Interviewer: The target is an HTH LysR-type domain-containing protein from a Flavobacteriales bacterium: MTKGPERLQVRSRIWIDRDGRAFLGGGRVALLERIASTGSISQAARELGISYRKAWGMVEAMERAAEEPLVERDSGGRGGGGTRLTPYGRRAVKVFRQMEQQCRDRVDELMEQARL

The starting binder is an antibody Fv, numbered sequentially along each chain: VH: QVQLVQSGAEVKKPGSSVKVSCKASGGTSARRAIGWVRQAPGQGLEWVGSVDSRRGEINYARKFQGRVTITADKSSNIAYMELTSLRFEDTAVYYCARMYEYYDYFRGIIYPHAMAVWGQGTTVTVSS VL: QSALTQPPSASGSPGQSVTISCTGTYNDVDAYILVSWYQQHAGKVPKLMIFEVFLQASGVPDRFSGSKSGNTASLTVSGLQAEDEADYYCSSYAAKEKQLVFGGGTKLTVL

Where does it sit?

Designer: Across a largely helical, highly charged surface. CDR-H3 lies among target R13, A30, R97 and R104, CDR-H1 reaches an acidic stretch from D105 to E112, and the light chain covers R34 and the helix around V93. All structures and binding outcomes here are computational estimates, with nothing measured.

Interviewer: What happens with heavy-chain Y105K in CDR-H3 and light-chain F54H in CDR-L2?

Designer: The variant is predicted to bind more weakly. The tyrosine rests against target R13, G26 and E100, hydrogen-bonding to E100, while the phenylalanine covers A36, R90 and V93. Lysine and histidine may suit that packing less well, but the variant has no reliable modelled structure, and either change could be responsible.

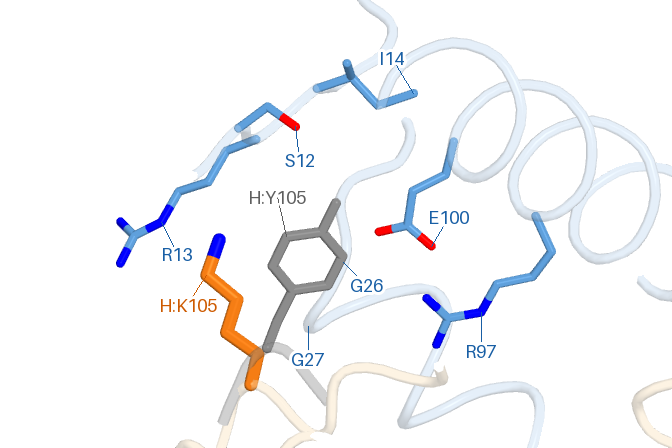
Heavy-chain Y105K near target R13, G26 and E100, with the old side chain gray, the new one orange and target residues blue. Here and below, any dashes link polar atoms that lie close in one sampled model; only those that persist from model to model count as bonds in the text.

Interviewer: And light-chain E52D, in CDR-L2?

Designer: It is predicted to be harmless, with no gain either. Glutamate forms a salt bridge with target R97 but sits near the like-charged E33. The shorter aspartate holds neither contact, so the lost attraction and relieved repulsion may cancel. The parent sequence stays.

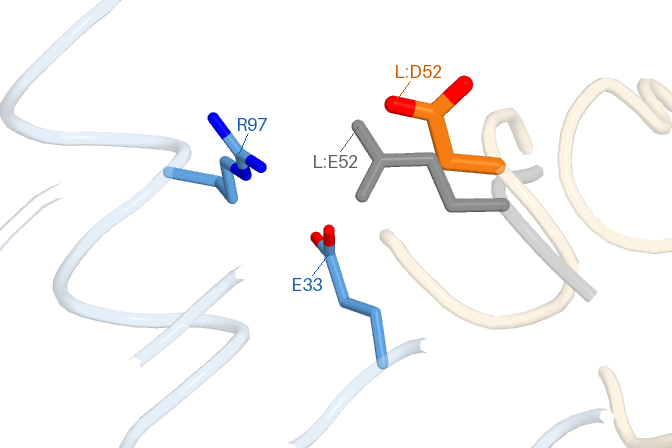
Light-chain E52D with target E33 and R97.

Interviewer: What about light-chain I33T, in CDR-L1?

Designer: That is a predicted loss. Isoleucine lies against target R34, whose long side chain offers some nonpolar surface. The smaller, more polar threonine probably covers it less well, though its placement is uncertain.

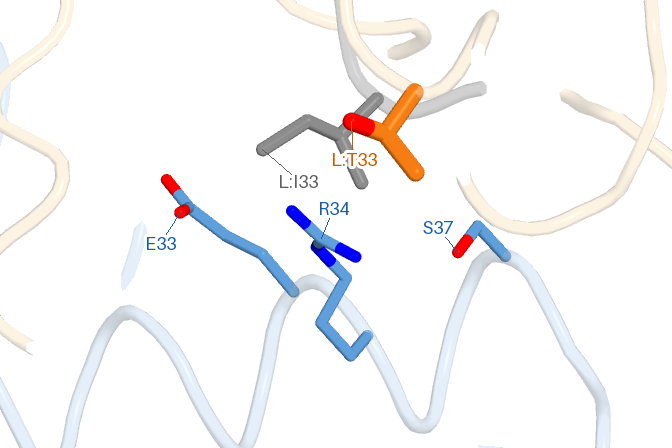
Light-chain I33T beside target E33, R34 and S37.

Interviewer: In the same loop, light-chain D30F?

Designer: The predicted effect is negative. Aspartate makes a salt bridge with target R34, which phenylalanine cannot do. That is the likely cost, although no dependable arrangement emerges for the variant.

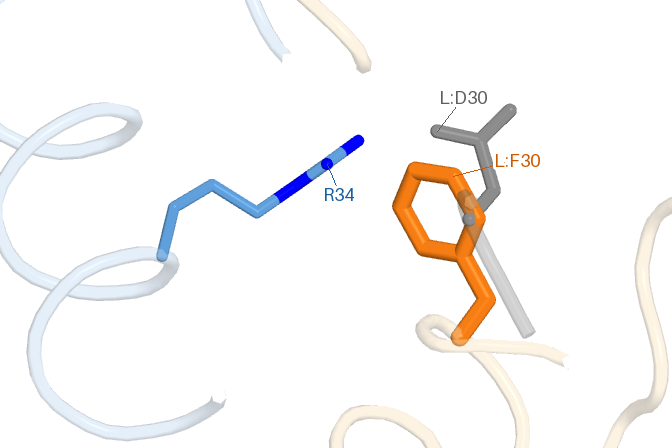
Light-chain D30F with target R34.

Interviewer: How does heavy-chain R55H, in CDR-H2, fare with light-chain F54I?

Designer: Together they are predicted to be harmful. The arginine only grazes target Q9, whereas the phenylalanine covers the patch around V93, which branched isoleucine might fit poorly. With the new complex unresolved and the changes paired, neither can be singled out.

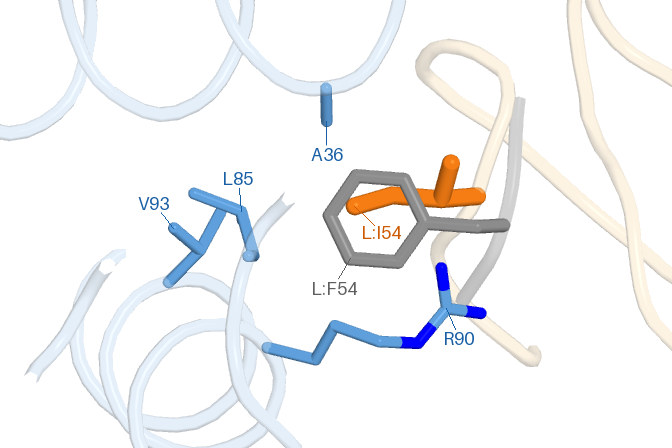
Light-chain F54I among target A36, L85, R90 and V93.

Interviewer: Suppose heavy-chain Y102I and F106I are combined in CDR-H3.

Designer: This variant is predicted to bind more weakly. The tyrosine both touches and hydrogen-bonds to target E33 and R97, and the phenylalanine sits over G27, A30 and L48. Isoleucine offers neither a hydroxyl nor a broad ring, a plausible explanation, though the model cannot place the variant reliably or separate the changes.

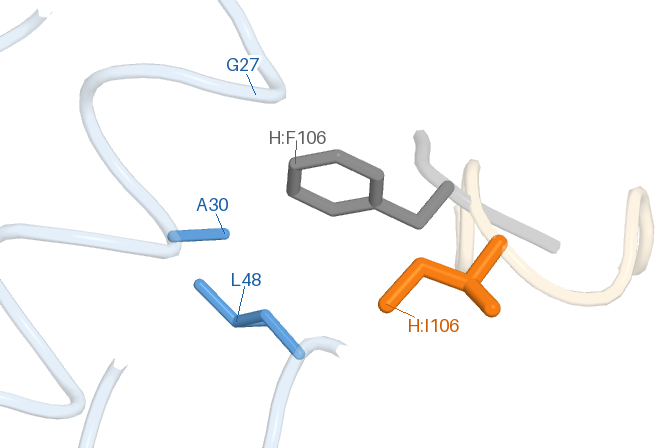
Heavy-chain F106I near target G27, A30 and L48.

Interviewer: And light-chain F54M alone?

Designer: The predicted effect is neutral, so the parent sequence stands. Methionine keeps the contact with target V93 but gives up A36 and R90. A flexible hydrophobic side chain apparently suffices here.

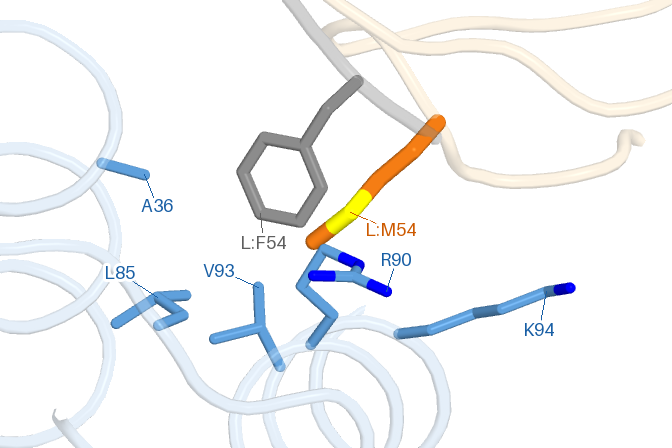
Light-chain F54M with target A36, L85, R90, V93 and K94.

Interviewer: What comes of heavy-chain E101Q with Y103D, both in CDR-H3?

Designer: A large predicted gain, and this becomes the parent sequence. The glutamate barely reaches target Q101 and R104, while the glutamine variant makes backbone hydrogen bonds with both. At heavy-chain 103, tyrosine leaning on target R104 gives way to aspartate, with a salt bridge to R11 and a backbone hydrogen bond with R97. Moving the negative charge toward R11 seems to suit this arginine-rich region, but the credit belongs to the pair.

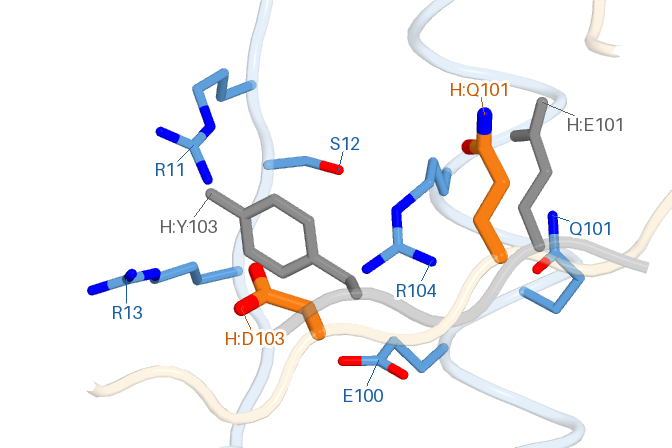
Heavy-chain E101Q and Y103D near target R11, R13, Q101 and R104.

Interviewer: On that parent sequence, what does heavy-chain R31K do in CDR-H1?

Designer: Predicted binding is about unchanged, and the change is not kept. Arginine's salt bridge with target E112 is replaced by lysine lying against R7. Meanwhile heavy-chain R32 gains a salt bridge with target D108, which may compensate.

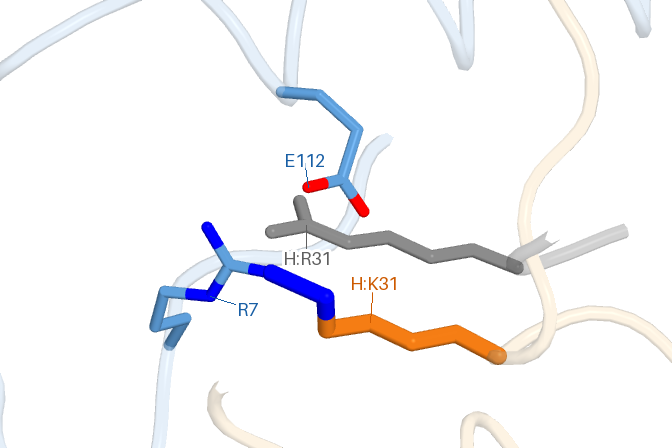
Heavy-chain R31K with target R7 and E112.

Interviewer: And heavy-chain I110L, in CDR-H3?

Designer: It is predicted to bind more tightly and joins the parent sequence. Isoleucine brushes target R11, and leucine brushes R104 instead. Elsewhere, heavy-chain R32 picks up a salt bridge with target D108 as heavy-chain R54 leaves that residue. These small shifts do not clearly explain the gain.

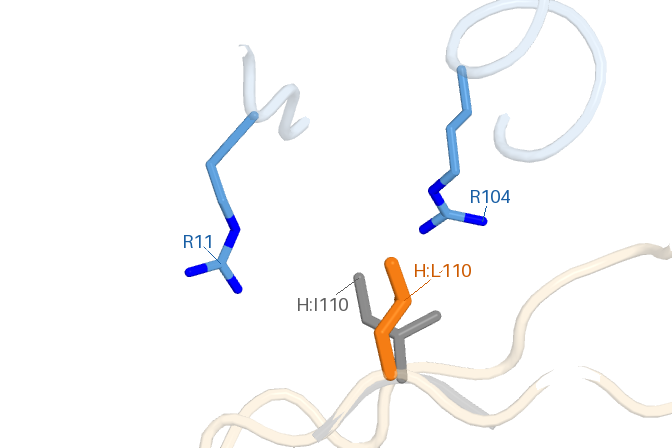
Heavy-chain I110L with target R11 and R104.

Interviewer: What about heavy-chain S29N, in CDR-H1?

Designer: The change is predicted to be harmful. Serine sits against target E112 and hydrogen-bonds to it, while asparagine finds no lasting partner. Heavy-chain R31 also loses a salt bridge with target E6, so the larger side chain may unsettle its neighbours.

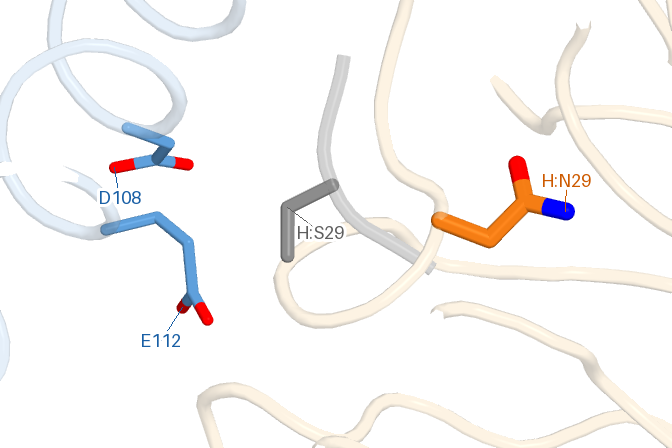
Heavy-chain S29N near target D108 and E112.

Interviewer: And heavy-chain S29N together with light-chain L55M, in CDR-L2?

Designer: That gives a large predicted loss. Asparagine again misses target E112, only skimming D105, and heavy-chain R31 and R32 lose salt bridges with target E6 and D108. Methionine touches target V93, K94 and R97, just as leucine does.

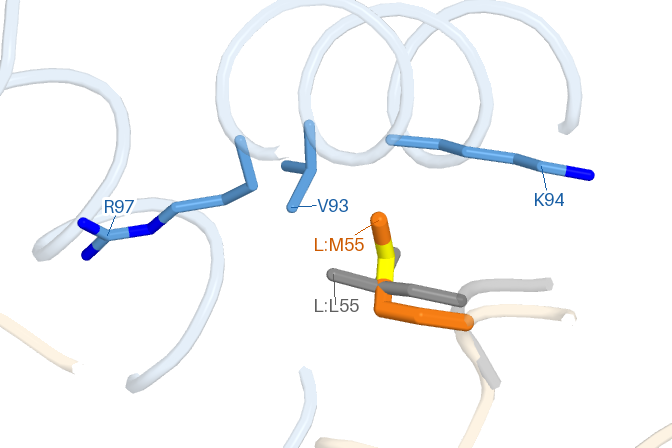
Light-chain L55M against target V93, K94 and R97.

Interviewer: What does light-chain L55M do by itself?

Designer: It is predicted to bind much more weakly, so it could account for much of the pair's loss. Its partners remain target V93, K94 and R97, leaving the result unexplained by contacts. Perhaps leucine's compact, branched shape fits this helix better.

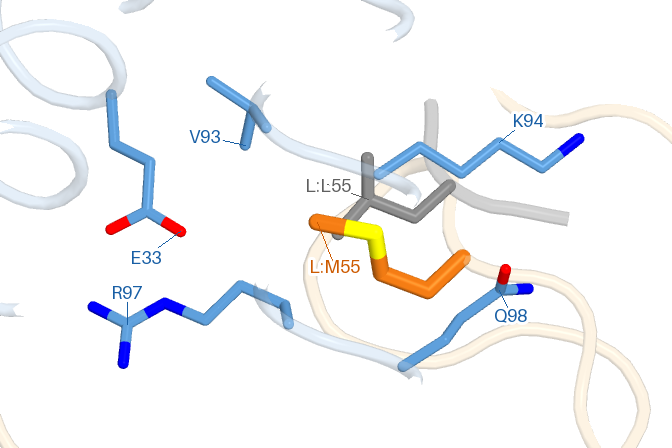
Light-chain L55M with target E33, V93, K94, R97 and Q98.

Interviewer: How about heavy-chain R54S in CDR-H2 with heavy-chain D104N in CDR-H3?

Designer: The predicted effect is strongly negative. The arginine forms salt bridges with target E6 and E112 and lies against M111, while serine retains only a backbone hydrogen bond with Q9. The aspartate is loosely near target A30, R34 and L48, and asparagine settles against L48. Losing the arginine's charge and reach looks the likelier cause, but neither change is isolated.

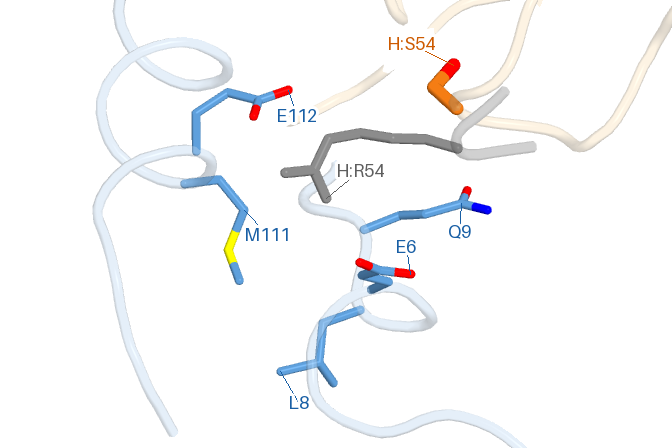
Heavy-chain R54S near target E6, Q9, M111 and E112.

Interviewer: And heavy-chain G56S in CDR-H2 with heavy-chain A116D in CDR-H3?

Designer: The pair is predicted to be helpful and is carried forward. Glycine lightly contacts target K3, G4 and P5, but neither new residue steadily touches the target. The binder shifts position: heavy-chain T28 gains contact with target R106 and a hydrogen bond to E109, while heavy-chain S29 loses its bond to E112. The benefit may be indirect, through loop shape, and cannot be assigned to either change.

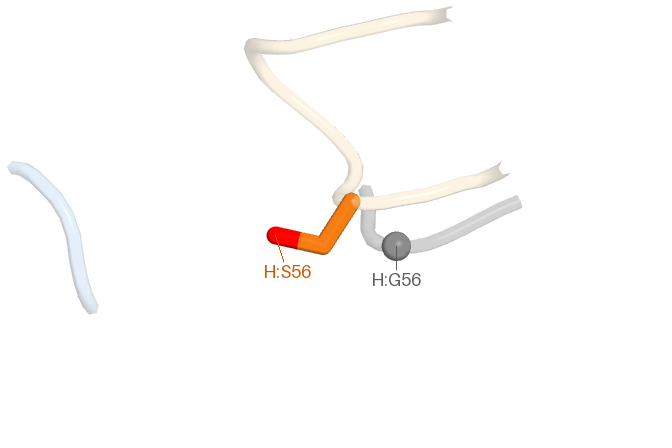
Heavy-chain G56S, with the old binder overlaid on the new pose and no target residue near enough to draw.

Interviewer: Which design is best overall?

Designer: The one carrying heavy-chain G56S, E101Q, Y103D, I110L and A116D, with the light chain unchanged. It is predicted to bind much more tightly than the start, with moderate confidence in its interface. Its sequence is: VH: QVQLVQSGAEVKKPGSSVKVSCKASGGTSARRAIGWVRQAPGQGLEWVGSVDSRRSEINYARKFQGRVTITADKSSNIAYMELTSLRFEDTAVYYCARMYQYDDYFRGILYPHAMDVWGQGTTVTVSS VL: QSALTQPPSASGSPGQSVTISCTGTYNDVDAYILVSWYQQHAGKVPKLMIFEVFLQASGVPDRFSGSKSGNTASLTVSGLQAEDEADYYCSSYAAKEKQLVFGGGTKLTVL

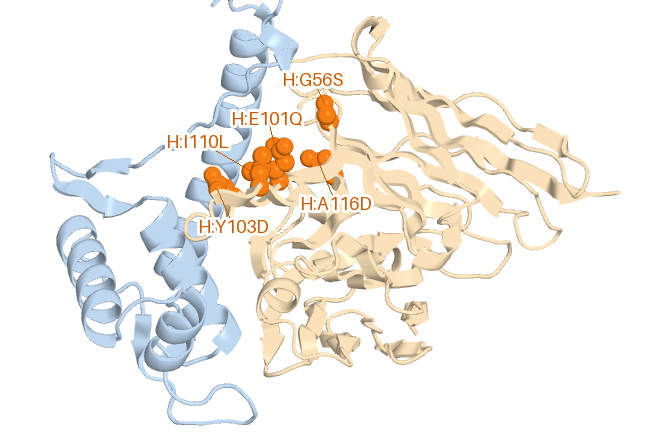
The whole final complex, with the target pale blue, the binder pale orange and side chains that differ from the start as orange spheres.

Interviewer: So what does this target want from a binder?

Designer: The predictions favor matched charges around a core of aromatic contacts. On the heavy chain, that means D103 facing target R11 and R13, accompanied by Q101, and arginines at 32, 54 and 55 facing target D105, E112 and D108. Heavy-chain Y102, Y105 and F106 supply the rings, though their support comes only from paired changes. Heavy-chain 110 prefers leucine to isoleucine, and 29 serine to asparagine.

On the light chain, the predictions favor acidic D30 and nonpolar I33 at target R34, and leucine at 55 against target V93, K94 and R97. Light-chain 54 accepts phenylalanine or methionine. Avoid stripping charged partners from target R34 or the acidic stretch, and avoid assuming that similar side chains are interchangeable: methionine is tolerated at light-chain 54 but brings a large predicted loss at 55.